# Reading the interface between a minibinder and a Campylobacter protein

The surface this binder covers is mostly helical, with exposed nonpolar and aromatic side chains set among charged ones. It belongs to a DUF6378 domain-containing protein from Campylobacter.

Target sequence: MRIEQTLDERRETHGDFGRVAKLHVELIECFRTHSTNTWEVDYIETQMVALDMILHKIARIGSGKVDEIDHWRDIAGYATLVVKELEKQRGLEGIQNVE

The binder is a helical miniprotein of 94 residues that starts as: MSEYEKLRARLAKNFRPDQGDKELAAMLAGLSADDQGILIRHYMKDVPKDNGETLTDEEAQEVADQMSDGELYYVALYGLMEMLFEHELERQAQ

In silico complex, binder last:
């Protein structure tokens, strides 16, 4: 991937950014490779964005400030966005007599 | 209001939390170089100096000047996503 190659070439400069990007891409690839669900088919857009952002925050934690509360708070927030969207879907299905 | 907060207020007007990466990348591409710089410098202020102090805007720009185009794109894109989704998280917490 173009961004991965570029980051590897510059990892010695201010290495946190190169490490964050590399770990983030590897986590995404690992997730999609091993998921029994198909990306863009079985996930709604809210789930895909939230997963991307959660994995991004995990990469920032793993490549830098483990005690940064904002990273952990954001992970909880992204998960909450998905919960609220899924509850909204269940509410619409109940109104339409679908369980 | 900081430059970052002014930018967030402007961009959040058109943000929907169901937008995908391609829509957010298009939003980023529409930003001026100055606006992208705001995102990049804000993202980079999470990197403390050896003495524990946060980078100044000038120091963050010096780091950004040494970064590749790929690094800048990654930081700007995820800086934008953080800005907008943090805004959405704050909105929902009310």

Every structure and outcome here is a computational prediction, with no experimental measurement behind it. Each round makes one or more replacements in the incumbent, the best design so far, and is judged against it.

## Binder helices 3 and 5 and their surroundings

Round 1 combines E53R and L89F. Binder Glu53, in a loop, has no lasting contact, while Leu89 on helix 5 rests against target Gly77 and Leu81. According to the structural model, the pair greatly increases binding, and both replacements are kept. Arg53 also finds no regular partner, but Phe89 additionally reaches target Asp74 and Tyr78. The broader ring may cover this patch better, though this round cannot separate the replacements.

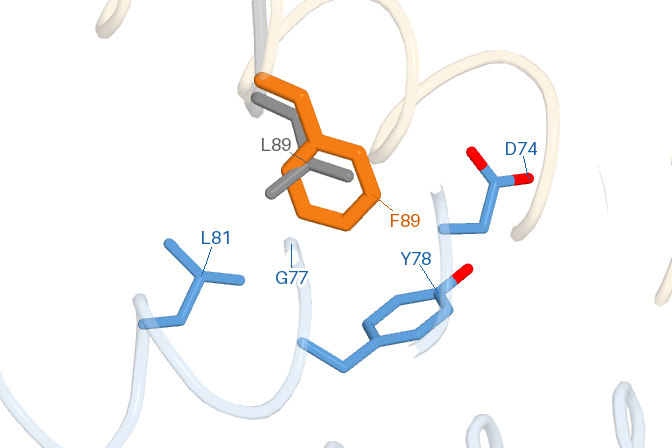
L89F beside target Asp74, Gly77, Tyr78 and Leu81, with the old side chain gray, the new one orange and target residues blue. Only one of the repeated predictions is pictured each time, with dashes for its possible hydrogen bonds; some don't hold up in repeat predictions, and the text doesn't count them.

Round 2 makes Y43E and F85V. Binder Tyr43 on helix 3 lies against target Phe17, His56 and Arg60, hydrogen bonding to the histidine; Phe85 on helix 5 meets target Val49, Tyr78 and Leu81. For this variant, binding probably deteriorates sharply, so the incumbent stays. The binder shifts, Glu43 only grazes target Phe17 and Arg60, and Val85 misses target Val49. The smaller side chains likely cannot fill the space the rings leave.

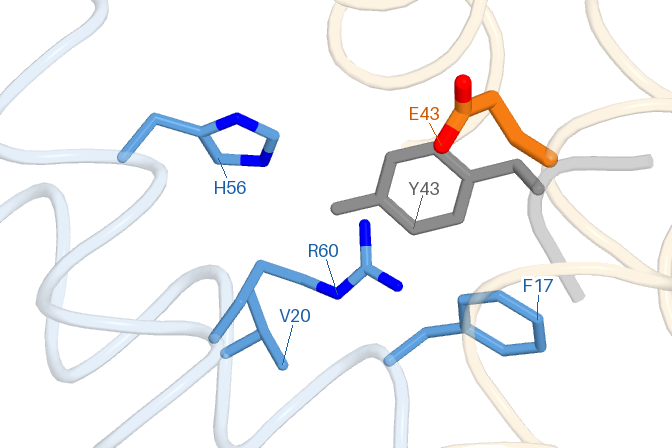
Y43E with target Phe17, Val20, His56 and Arg60.

Round 3 pairs Y43R, at the same tyrosine, with Y73F, at a helix 5 position without persistent contacts. Against the target, this makes for a much worse predicted binder, which is dropped. No reliable bound arrangement emerges. Arginine may be a poor substitute for a ring beside target Phe17 and positively charged Arg60.

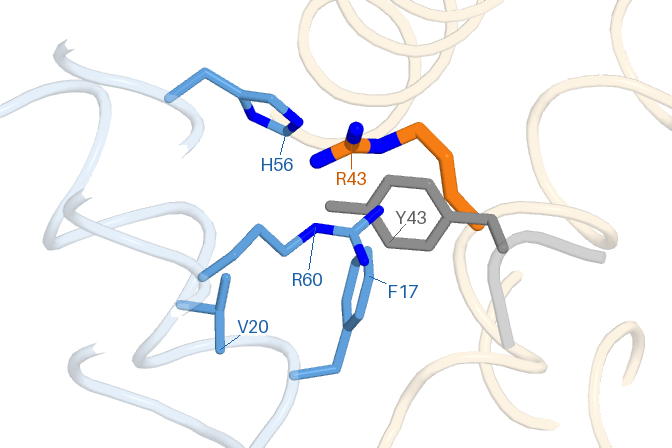
Y43R with target Phe17, Val20, His56 and Arg60.

Round 4 tries D46L and E82W. Binder Asp46 on helix 3 brushes target Arg60; Glu82 on helix 5 hydrogen bonds to target His56 and forms salt bridges with Lys57 and Arg60. Following these replacements, the modelled complex is far less stable, and the incumbent stands. The variant's placement is uncertain, but removing acids beside a basic patch plausibly costs electrostatic attraction.

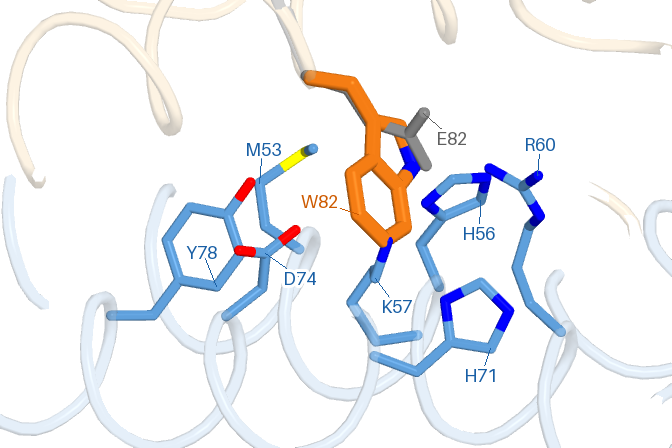
E82W, laid onto the incumbent's pose, near target His56, Lys57 and Arg60.

Round 5 brings K49S, Y78S and M81L. Binder Lys49 on helix 3 skims target Asp16. On helix 5, binder Tyr78 nestles among target His24, Asp52, Met53 and His56, hydrogen bonding to Asp52, and Met81 touches target Met53. The model indicates that the trio greatly decreases binding, and it is discarded. New contacts cannot be assigned, but serine seems too small to stand in for such a well-surrounded ring.

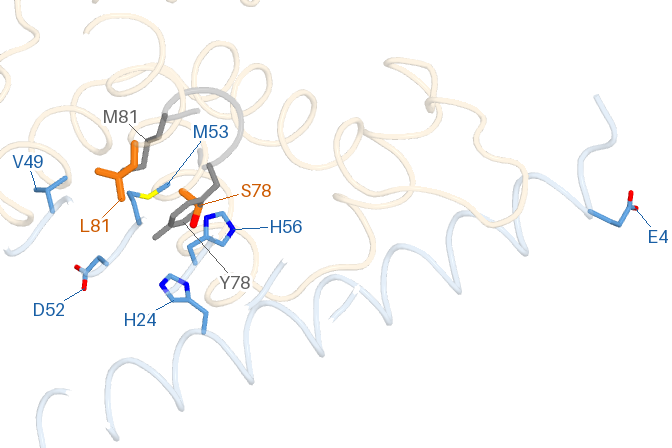
Y78S and M81L with target His24, Asp52, Met53 and His56.

Round 6 makes V75I and F85D on helix 5, where Val75 grazes target Phe17 and Phe85 covers target Val49, Tyr78 and Leu81. Binding probably deteriorates severely for this variant, and neither replacement is kept. The model settles on no clear placement. Burying a charge in a nonpolar patch is a likely cause.

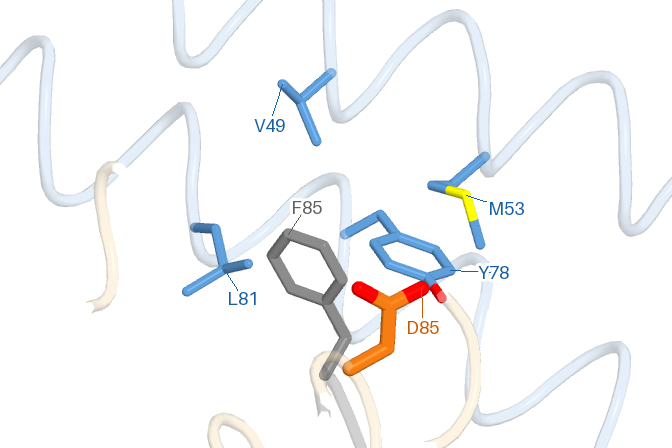
F85D, laid onto the incumbent's pose, near target Val49, Met53, Tyr78 and Leu81.

Round 7 combines Y43R and D46A. Both original residues adjoin target Arg60, and the tyrosine also meets target Phe17 and His56. The pair is predicted to make a far worse binder and is set aside. Again there is no trustworthy pose. Every variant lacking binder Tyr43 fares badly, which suggests the ring matters, although each carries a second replacement.

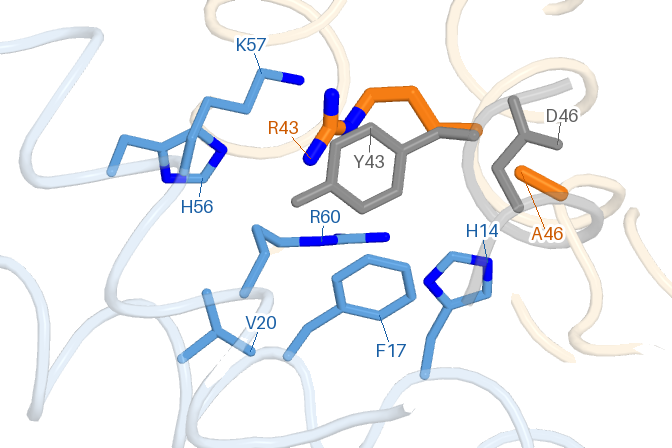
Y43R and D46A with target Phe17, His56 and Arg60.

Round 8 tests D18P and V47A. Binder Asp18, in a loop, lightly touches target Glu45 and Thr46; Val47 on helix 3 skims target Asp16, Phe17 and Arg60. Afterwards the computed complex is much less stable, so the incumbent remains. The binder moves, bringing Pro18 near target Val49 and Ala47 against target Thr13, while Glu82 loses its hydrogen bond to target His56. Salt bridges also form elsewhere, so the contacts do not readily explain so large a loss.

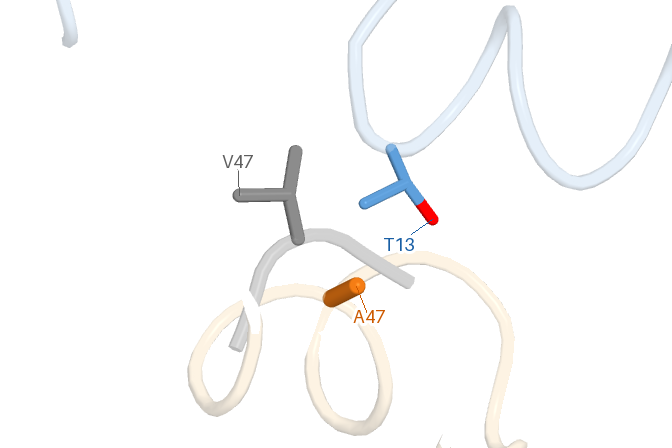
V47A beside target Thr13, with the old binder laid onto the new pose.

Round 9 introduces P48A, Y74F and F89L. Binder Pro48 on helix 3 leans on target Lys65. Tyr74 on helix 5 contacts target Ile3, Leu7 and Ala21 and hydrogen bonds to His24, while binder Phe89 covers the patch around target Gly77. According to the model, the combination increases binding, and it becomes the incumbent. In a shifted pose, Ala48 brushes target Thr13, Phe74 meets target Phe17, Ala21, His24 and His56, and Leu89 retains target Gly77 and Leu81. Binder Asp50, Asn51 and Arg53 now reach target His71, Asp16 and Glu9, respectively, so the gain may come from reseating the whole binder.

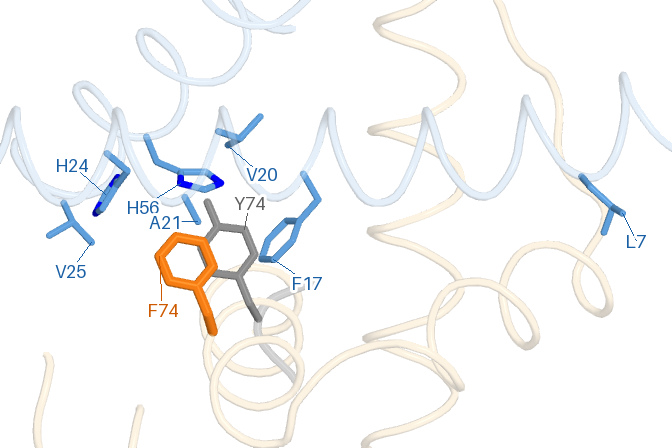
Y74F with target Phe17, Ala21, His24 and His56.

Round 10 applies L89F alone, replacing the leucine against target Gly77 and Leu81. For this variant, binding probably improves, and Phe89 is carried forward. Its ring lies on target Gly77 and Tyr78. Here the credit belongs to one replacement: glycine has no side chain and presumably leaves room that a flat ring fills well.

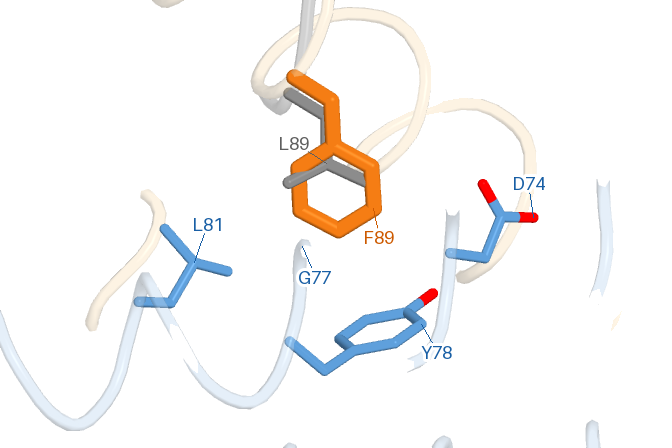
L89F with target Asp74, Gly77, Tyr78 and Leu81.

## The flank around target Glu9 to Asp16

Round 11 makes L24Y and R53S. Binder Leu24 on helix 2 touches target Val49; Arg53 lies against target Glu9 and forms salt bridges with Glu12 and Asp16. The result is an essentially unchanged predicted binder, and the incumbent stays. Tyr24 still meets target Val49, while Ser53 disengages. Those salt bridges may contribute little, as is common near solvent, unless the tyrosine compensates.

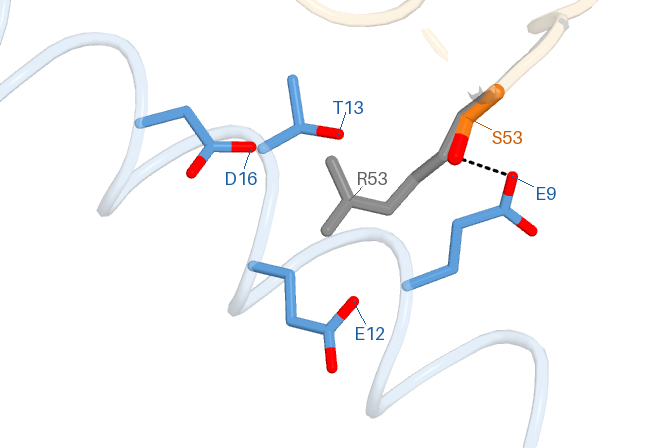
R53S with target Glu9, Glu12, Thr13 and Asp16.

Round 12 tries Q66G on helix 4, where the glutamine just reaches target His14. Following the replacement, the modelled complex is about equally stable, and Gln66 is retained. Glycine keeps the glancing contact, suggesting that this side chain adds little.

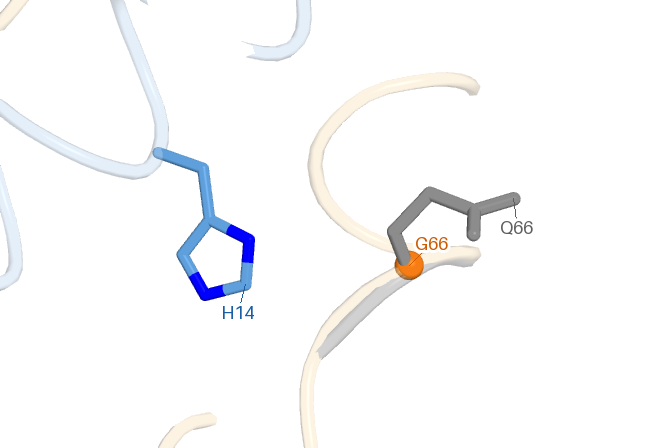
Q66G beside target His14.

Round 13 pairs V63R with Q92K. Binder Val63 on helix 4 sits against target Arg10, Thr13 and His14; Gln92 on helix 5 hydrogen bonds to target Lys84. In the structural model, the pair decreases binding and is not adopted. Arg63 loses the valine's contacts, and Lys92 puts a positive charge beside target Lys84. Lost packing, repulsion or both could be responsible.

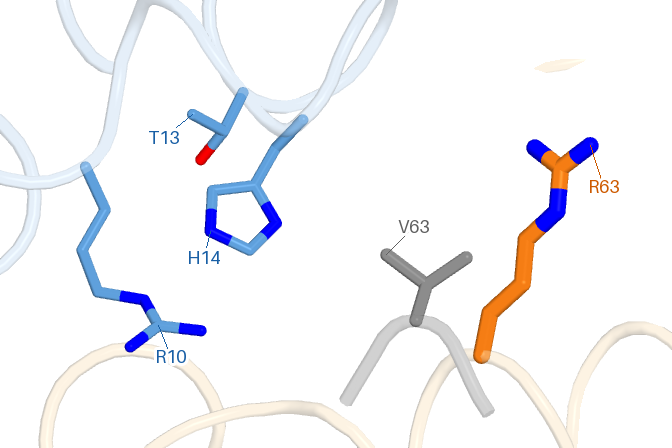
V63R with target Arg10, Thr13 and His14.

## Binder helix 2 and the surface around target Phe17

Round 14 combines D21K and V75A. Binder Asp21 on helix 2 sits near the similarly charged target Glu40 and Glu45, and Val75 rests on target Phe17. For this variant, binding probably improves, and both replacements are kept. Lys21 forms a salt bridge with target Asp52, while Ala75 still touches target Phe17. Exchanging repulsion for attraction is a plausible explanation, though neither replacement is tested alone.

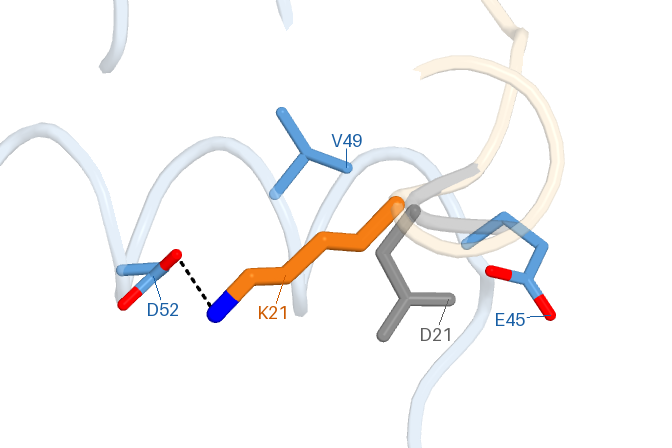
D21K with target Glu45, Val49 and Asp52.

Round 15 tests V47L and F74Y. Binder Val47 contacts target Asp16 and Phe17; Phe74 contacts target Phe17, Ala21, His24 and His56. The pair makes for much the same predicted binder, so the incumbent holds. Leu47 extends to target Val20 and Arg60. Tyr74 leaves target His56 and hydrogen bonds to target His24, as binder Tyr78 loses its own bond to His24. Gains and losses may cancel.

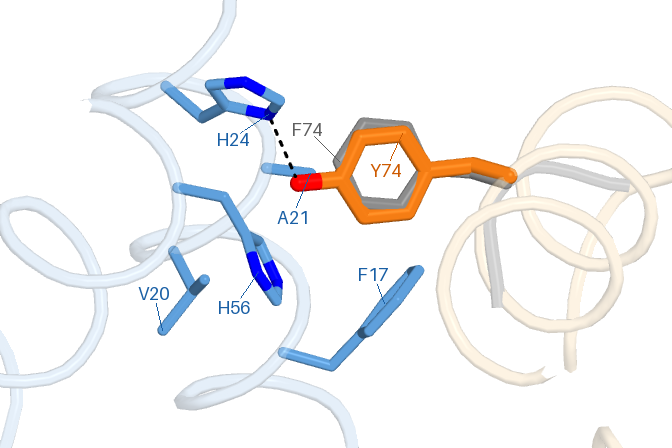
F74Y with target Phe17, Ala21, His24 and His56.

Round 16 makes Q66N, at the glutamine bordering target His14. After this replacement, the complex is expected to be about as stable, and the incumbent is unchanged. Asparagine makes the same marginal contact, consistent with a tolerant position.

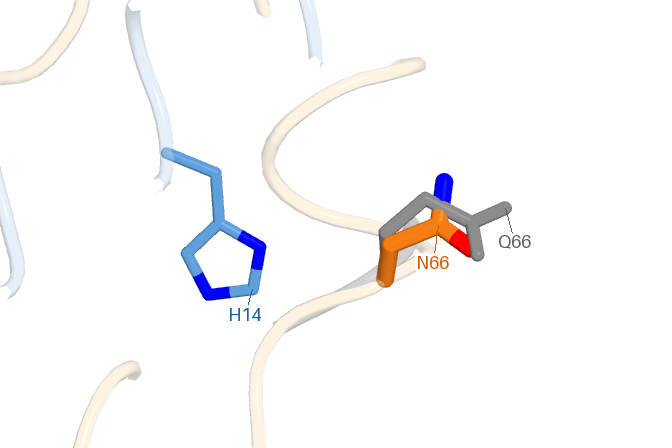
Q66N beside target His14.

Round 17 tries K22F on helix 2, where the lysine grazes target Glu40. According to the model, this leaves binding essentially unaffected, and Lys22 stays. The phenylalanine finds no lasting partner, so the position likely lies outside the working interface.

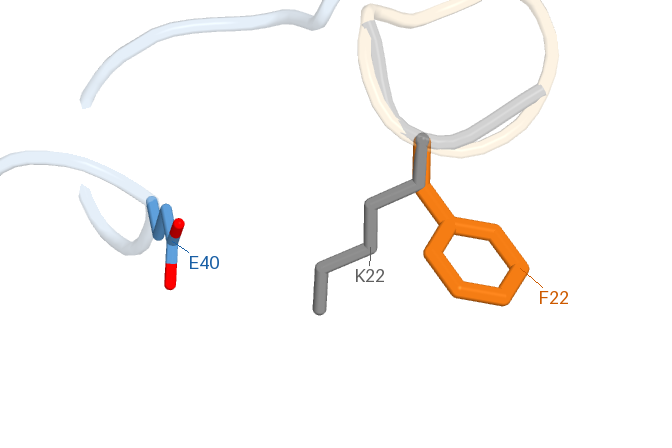
K22F near target Glu40.

## What this target wants from a binder

The best design is the incumbent from round 14, predicted to bind far better than the start. It carries D21K, P48A, E53R, Y74F, V75A and L89F.

Final sequence: MSEYEKLRARLAKNFRPDQGKKELAAMLAGLSADDQGILIRHYMKDVAKDNGRTLTDEEAQEVADQMSDGELYFAALYGLMEMLFEHEFERQAQ

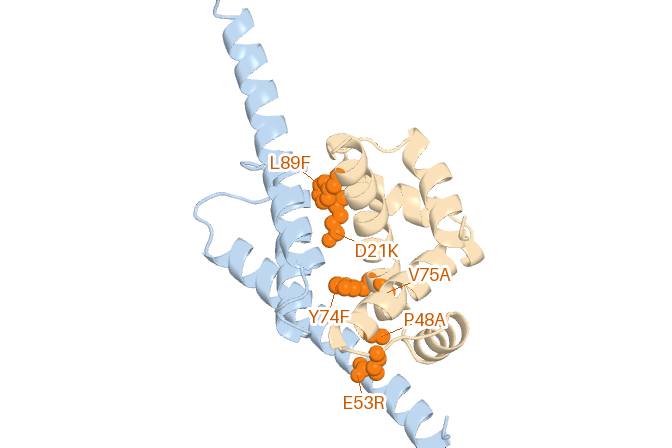
The final complex, with the target pale blue, the binder pale orange and side chains that differ from the start as orange spheres.

The predictions favor an aromatic core on binder helices 3 and 5. Tyr43 and a ring at position 74 lie against target Phe17, binder Tyr78 hydrogen bonds to target His24 and Asp52, and Phe85 covers target Val49, Tyr78 and Leu81. Phe89 over target Gly77 has the most direct support, since the other preferences rest on combined replacements.

Around this core, they favor complementary charges, with binder Glu82 facing target Lys57 and Arg60, and Lys21 facing target Asp52. Compact nonpolar side chains suit binder positions 47 (valine or leucine), 63 (valine) and 75 (alanine). Positions 22 and 66 appear tolerant, as perhaps do 24 and 53.

The predictions argue against shrinking or charging the core rings, removing the acids that face the basic patch, and placing positive charges beside target Arg10 or Lys84.